The target is a LytTR family transcriptional regulator from the Terrabacteria group, and the sequence used here may cover only one of its domains. The binder is a 63-residue minibinder.

Target sequence: MNDIIILSKSGRFISVKTINGEYILSDPLYQVEQKLNPTWFVKISQSEIVNLKYVKKWSFEGGGTIKIELINGIKSYTSRRYTKAIREILKGGKPLK

Starting binder: SVELSADELFARLDAYVREYDRLRRRGDRAGIRRLSRDFERRNGMDEDVLATMVLVFRIYKAQ

Folding the sequences together gives this model.
């Protein structure tokens, strides 16, 4: 858990990229999300959960998108819809039960 | 676009939050609006992104 950089849904599987390597999970993304620390792990799309601790760079373009580069070089972004969703989760501090 | 390291971004957000709190304590709503719009323009953020990044910063700072 502490070494996880990003979790990505790919078909039936979850790719878990960590500092030390990659793992594959067969669980649904929502079940994996429930076990993550809600302070640091944020869903940025329907298929991606990012650990905020491992964001290396932040980029903004004025259109409500937050772009990120992770320490492993992976780049991704949140759209306006997910920016607002992230804010609500961070205000509540925990995922819904 | 404005690209920032985490350290650069959080230093900017730290300064923003400190000035926001100072203005809020004085009841200076016009000052808050000007501060926020200037920060948004300088950093390529809209209102929603700024609000989100302030929450991210506060979580980071609480650790």
């Amino acid at each position: 858990m502490n070494d996880i950089i990003i979790l990505s849904k790919s078909g039936r599987f979850i790719s878990v990229k960590t500092i030390n390597g990659e793992y594959i999970l067969s669980d649904p993304l929502y079940q994996v999300e429930q076990k993550l620390n809600p302070t640091w792990f944020v869903k940025i799309s329907q298929s991606e959960i990012v650990n905020l601790k491992y964001v290396k760079k932040w980029s903004f373009e004025g259109g409500g998108t937050i772009k990120i580069e992770l320490i492993n070089g992976i780049k991704s972004y949140t759209s306006r819809r997910y920016t607002k969703a992230i804010r609500e989760i961070l205000k509540g501090g925990k995922p819904l039960k | 676009s404005v690209e920032l390291s985490a350290d650069e971004l959080f230093a900017r957000l730290d300064a923003y939050v400190r000035e926001y709190d100072r203005l809020r304590r004085r009841g200076d709503r016009a000052g808050i609006r000007r501060l926020s719009r200037d920060f948004e323009r300088r950093n390529g953020m809209d209102e929603d992104v700024l609000a989100t990044m302030v929450l991210v910063f506060r979580i980071y700072k609480a650790q």

The site centres on the target's hydrophobic strand and loop residues W58, F60 and I66. Beside them are a helix carrying K84, R87 and L90, and a loop carrying T39 and W40. The starting binder pairs its N-terminal backbone with target residues 56 to 60 and lays its third helix across the site.

All structures and binding outcomes here are computed, not measured. Each mutant is made from the parent sequence, the best design up to that point, and every mutation is in the binder.

## Mutant 1: V49S, I59F

In helix 3, V49 rests against target F60, G64 and I66, and I59 against target T39 and L90. With both mutations, engagement will likely be impaired, so the parent stays. S49 keeps only target I66, while F59 trades target L90 for W40. Serine probably covers the hydrophobic patch poorly, though either mutation could contribute.

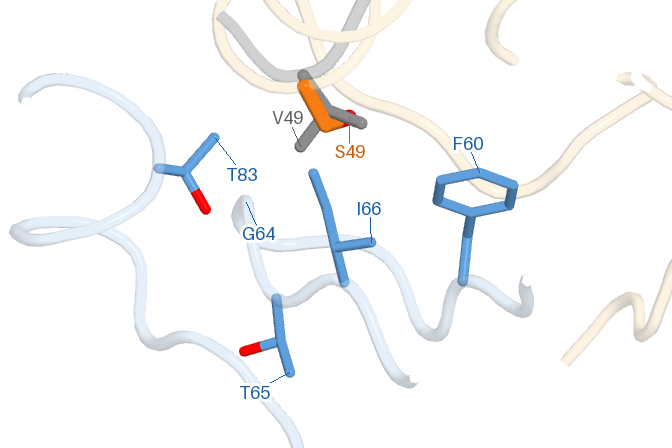
V49S beside target F60, G64, I66 and T83, with the old side chain gray, the new one orange and target residues blue. These views use one predicted model apiece and draw its polar contacts as dashes; the text follows the consensus of the predictions, so the two can differ.

## Mutant 2: L4F, I59K

L4, in the N-terminal loop, shares a backbone hydrogen bond with target W58, and I59 touches target T39 and L90. This variant performs better in prediction and becomes the parent sequence. F4 keeps the bond and adds packing against target F60, while K59 lies along target T39 and W40. The added aromatic contact may help, as may a long side chain with a solvent-friendly tip.

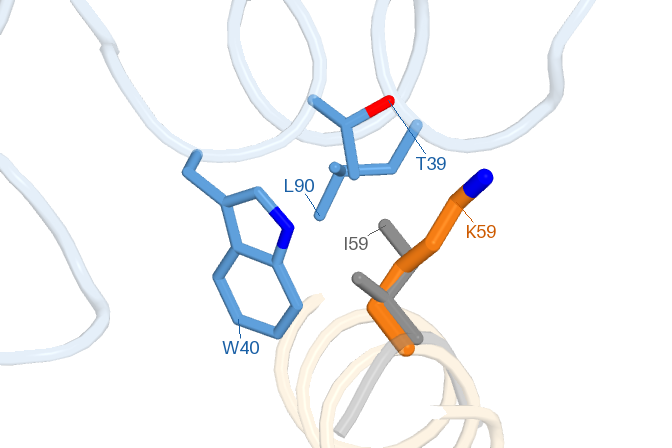
I59K beside target T39, W40 and L90.

## Mutant 3: D48K, M53L

In helix 3, D48 forms salt bridges with target K84 and R87, and M53 sits against target W58, F60 and I66. The mutant is expected to bind far less avidly and is dropped. It has no reliably modelled position on the target. Lysine facing two positive residues is a plausible cause, although branched leucine may also fit poorly where flexible methionine sat.

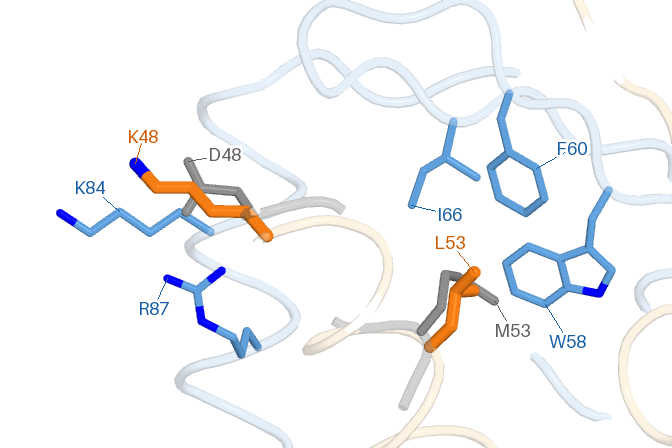
D48K and M53L with target W58, F60, I66, K84 and R87.

## Mutant 4: V49S, Q63V

V49 contacts target F60, G64 and I66, and the C-terminal Q63 leans on target W40. These mutations are predicted to impair engagement, and neither is kept. V63 still meets target W40, but S49 loses target G64, and the backbone bond from binder G44 to target G62 disappears. A second setback involving V49S suggests that this position needs a nonpolar side chain.

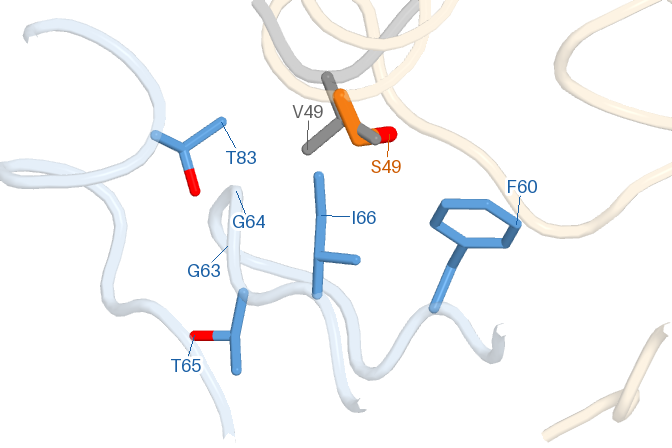
V49S among target F60, G63, G64 and I66.

## Mutant 5: L9Y, N43R

L9, in helix 1, nestles against target W58 and F60, while N43, in helix 2, only grazes that F60. The variant fares far worse than the parent in the model and is dropped. No dependable binding arrangement emerges. Tyrosine may be too bulky beside the two target rings, but an effect of arginine cannot be excluded.

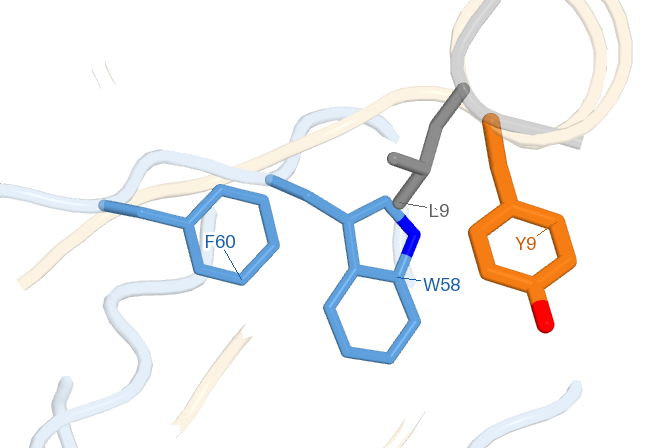
L9Y near target W58 and F60, with the variant laid onto the parent's pose.

## Mutant 6: F4W, S5V

F4 bonds to the backbone of target W58 and touches target F60, and its neighbour S5 brushes target K56. The mutant is predicted to bind far less avidly, so the parent stays. W4 retains both interactions, and V5 lightly touches target K56 and K57. These contacts do not explain so large a loss.

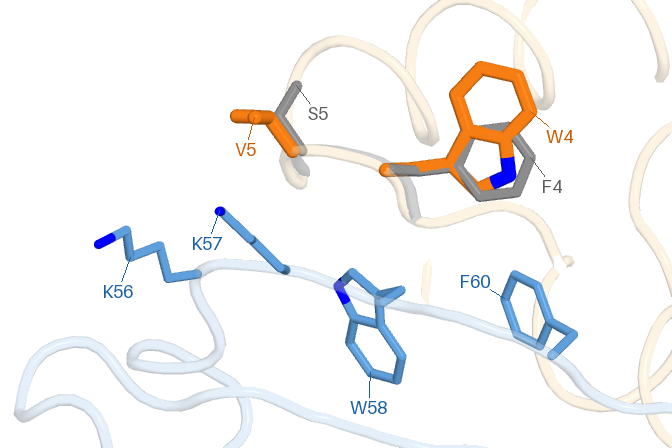
F4W and S5V with target K56, K57, W58 and F60.

## Mutant 7: V2G, Q63D

At opposite ends of the binder, V2 skims target W58, S59 and F60, and Q63 contacts target W40. With these mutations, predicted engagement is preserved, and the parent is retained. D63 stays against target W40. Binder E3 gains a salt bridge to target K57, and binder K59 a hydrogen bond to target T39. Neither replaced side chain appears essential.

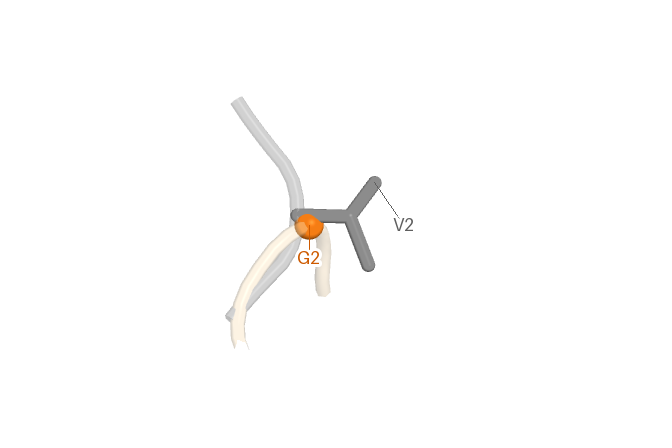
V2G, with no target residue close enough to be drawn.

## Mutant 8: A51V, R58K

In helix 3, A51 just reaches target R87, and R58 has no lasting target contact. The variant is computed to be on par with the parent and is not adopted. V51 packs more fully against target R87, while binder D48 loses a backbone hydrogen bond to that arginine. The gain and loss may cancel.

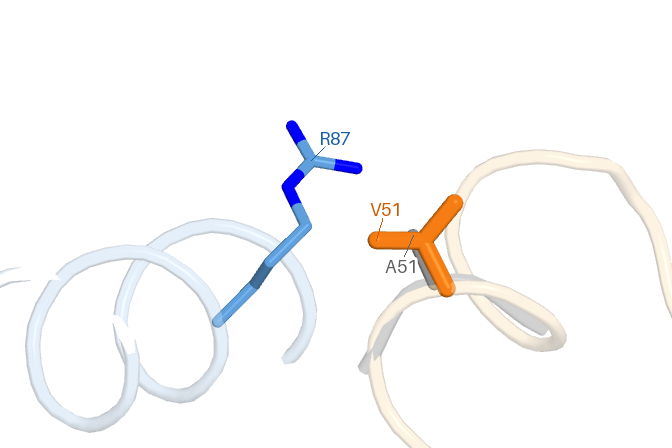
A51V beside target R87.

## Mutant 9: E3R, K59Q

E3, in the N-terminal loop, lies against target K57 and S59, near the like-charged target E69. K59 contacts target T39 and W40. The mutant is expected to bind less avidly and is set aside. Q59 keeps both partners, but R3 only brushes target W58 and S59. Placing a positive charge near target K57 may cost more than removing the repulsion gains, though the lost lysine could also matter.

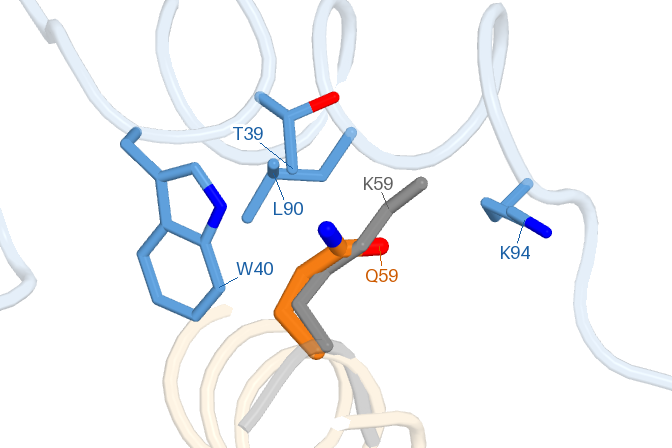
K59Q with target T39, W40, L90 and K94.

## Mutant 10: F4L, M45K

Both F4 and M45, which lies in the loop before helix 3, press against target F60. These mutations are predicted to impair engagement severely and are discarded. The model cannot place the binder with confidence. Since the starting design docks with leucine at position 4, a charge pushed against the target's aromatic ring by M45K is the likelier cause.

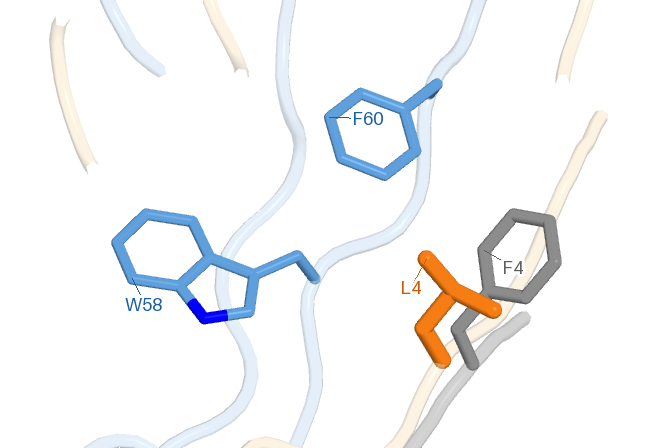
F4L beside target W58 and F60.

## Mutant 11: F4E, L55I

F4 meets target W58 and F60, and L55, in helix 3, lies against target R87, L90 and K91. The variant performs worse in prediction, leaving the parent in place. E4 holds the backbone bond but loses target F60, whereas I55 keeps all three partners. Glutamate probably suits this aromatic surface poorly, although isoleucine's lower helix preference may contribute.

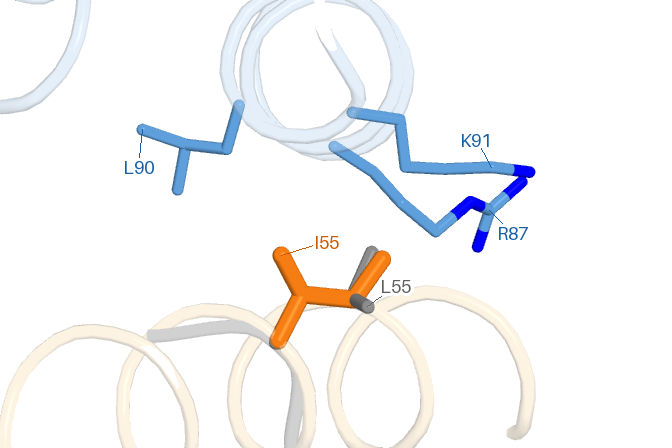
L55I beside target R87, L90 and K91.

## Mutant 12: F4L, F57Y

The F4 ring touches target F60, while F57, in helix 3, makes no stable target contact. The mutant is expected to bind about as well as the parent, which is retained. L4 keeps the backbone bond to target W58 without the ring packing, and Y57 stays off the interface. That packing therefore looks dispensable, which points toward M45K in mutant 10 and suggests a role for I59K in mutant 2.

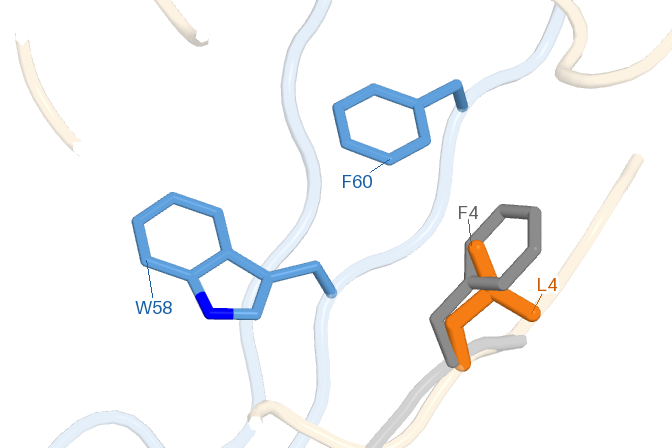
F4L with target W58 and F60.

## Mutant 13: S5Y, A6N

S5 lightly touches target K56, and A6, in helix 1, shares a backbone hydrogen bond with that lysine. With these mutations, predicted engagement is enhanced, and the mutant becomes the parent sequence. Y5 lies against target K56 and K57, and N6 hydrogen-bonds to target W58 and the backbone of target V55. Farther away, binder K59 bonds to target T39, and binder Y60 gains packing with target W40 and a bond to the target L52 backbone. A ring against the lysines' hydrocarbon stems and an amide with polar partners could each account for the gain.

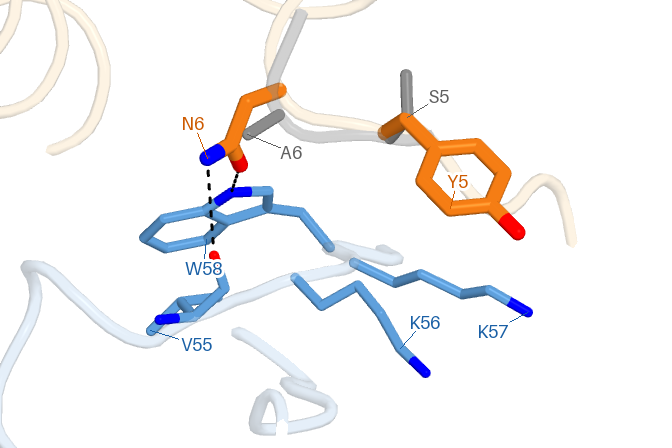
S5Y and A6N with target V55, K56, K57 and W58.

## Mutant 14: Y20F, T52F

Y20, in helix 1, has no steady partner on the target. T52, in helix 3, fits among target I66, T83, I86 and R87 and hydrogen-bonds to the T83 backbone. The variant is computed to perform worse than the new parent and is dropped. F52 loses that bond and the contact with target R87, and binder G44 loses its bond to target G62. A large ring without a hydroxyl probably disturbs how the helix sits.

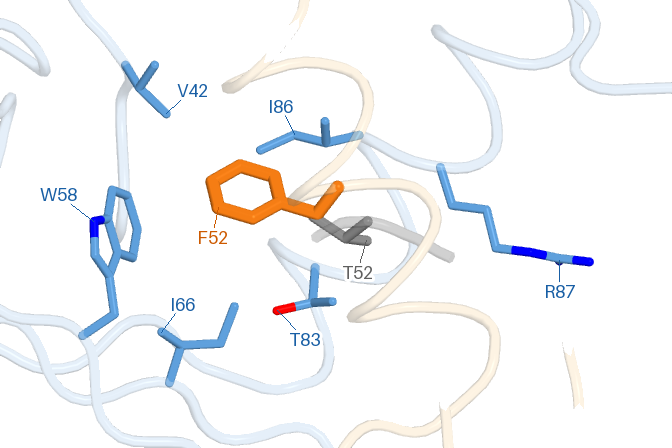
T52F among target W58, I66, T83, I86 and R87.

## Mutant 15: R29E, L55Y

R29, in helix 2, makes no consistent target contact, while L55 touches target R87, L90 and K91. The mutant is predicted to bind far less avidly and is discarded. Y55 meets target I86 and L96 instead, and binder T52 and G44 lose their hydrogen bonds to the target. Tyrosine seems too large for leucine's place and may shift the binder, though the charge reversal is not tested alone.

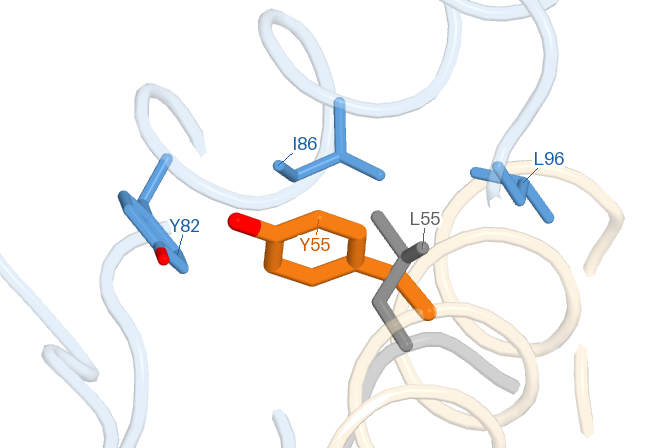
L55Y near target Y82, I86 and L96, with the parent binder laid onto the new pose.

## Mutant 16: V2N, Y60R

V2 grazes target residues 58 to 60. Y60, in helix 3, rests on target W40 and bonds to the target L52 backbone. These mutations are expected to impair engagement greatly, so the parent stays. R60 keeps both interactions, and N2 makes a backbone bond with target F60. However, binder S1 loses target E61, and binder N6 and G44 lose their bonds to target V55 and G62. The local contacts do not reveal which mutation causes these scattered losses.

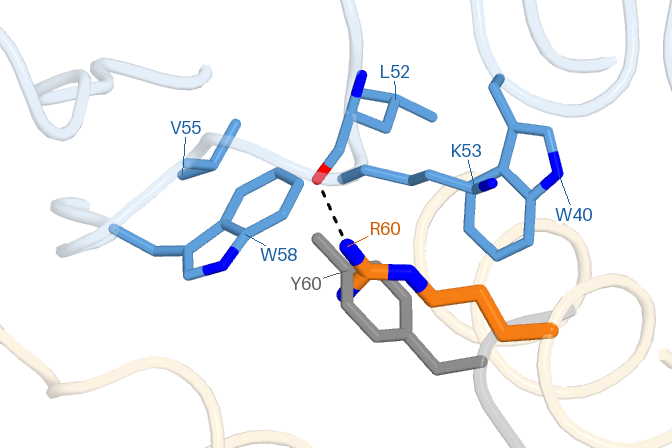
Y60R with target W40, L52, K53, V55 and W58.

## Mutant 17: A15D, T52F

A15, in helix 1, has no lasting target contact, and T52 bonds to target T83 while touching target I66, I86 and R87. The variant does worse than the parent in prediction and is not kept. F52 again loses the hydrogen bond and target R87, despite a new salt bridge from binder E47 to that arginine. The same result with two different off-interface mutations strongly suggests that T52F is responsible.

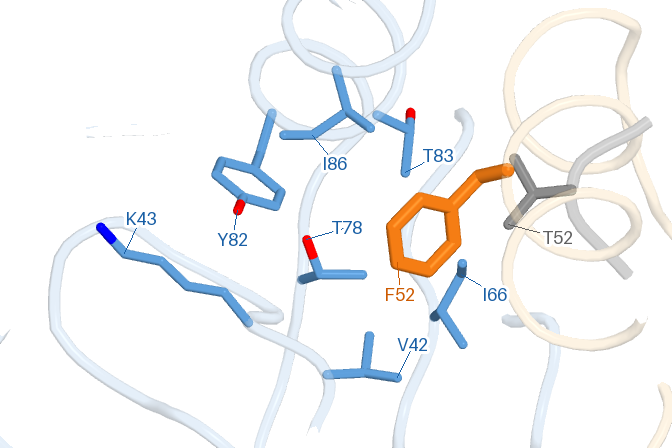
T52F among target V42, I66, Y82, T83 and I86.

## Mutant 18: R25K, V49A

R25, in helix 1, makes no stable target contact, and V49 covers target F60, G64 and I66. The mutant is expected to bind less avidly and is dropped. A49 reaches only target I66. Binder G44 loses its bond to target G62, while binder D46 gains bonds to the backbones of target G63 and G64. Alanine is nonpolar yet fares like serine, so valine's bulk probably matters.

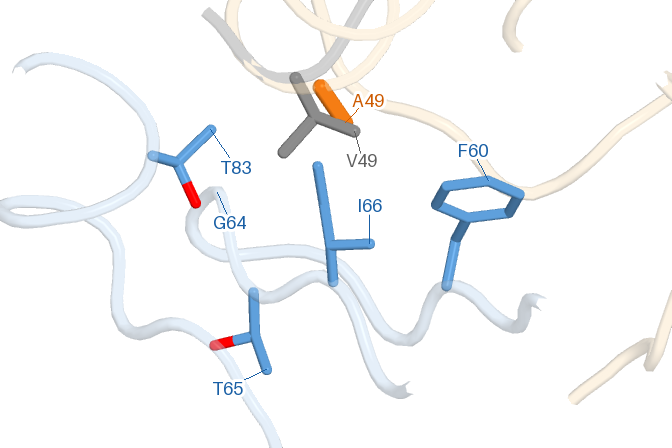
V49A beside target F60, G64, I66 and T83.

## The resulting design

The best design is mutant 13, which carries L4F, S5Y, A6N and I59K. It is predicted to bind far better than the starting binder, with a confidently modelled interface.

Final binder: SVEFYNDELFARLDAYVREYDRLRRRGDRAGIRRLSRDFERRNGMDEDVLATMVLVFRKYKAQ

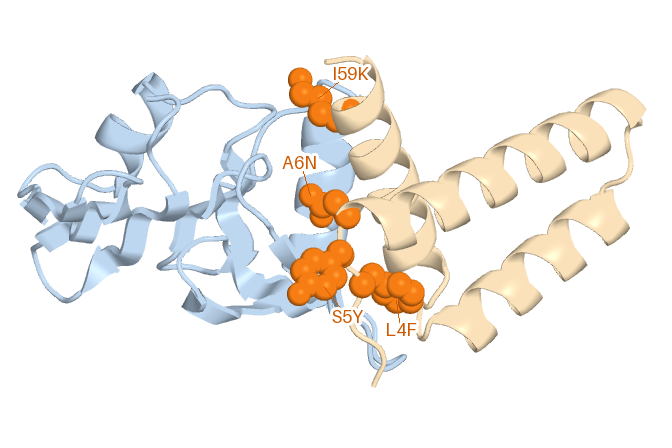
The whole final complex, with the target pale blue, the binder pale orange and side chains that differ from the start as orange spheres.

## What this target wants

The predictions favor a close-fitting hydrophobic cover over target W58, F60 and I66, supplied by binder L9, M45, V49 and M53. Along the target helix, they favor an acid at binder position 48 facing target K84 and R87, a small hydrogen-bonding threonine at 52, and leucine at 55.

At the binder's N-terminus, they favor backbone pairing with target W58, phenylalanine or leucine at 4, and tyrosine at 5 together with asparagine at 6. Binder E3 and K59, and Y60 beside target W40, appear worth keeping, as does the bond from binder G44 to target G62. Binder positions 2, 51, 57, 58 and 63 each tolerate at least one substitution.

The clearest things to avoid are shrinking V49 and placing a large ring at 52. With less certainty, because the mutations come in pairs, the predictions also disfavor positive charge at binder positions 3, 45, 48 and 60, an acid at 4, and larger aromatics at 4, 9 and 55.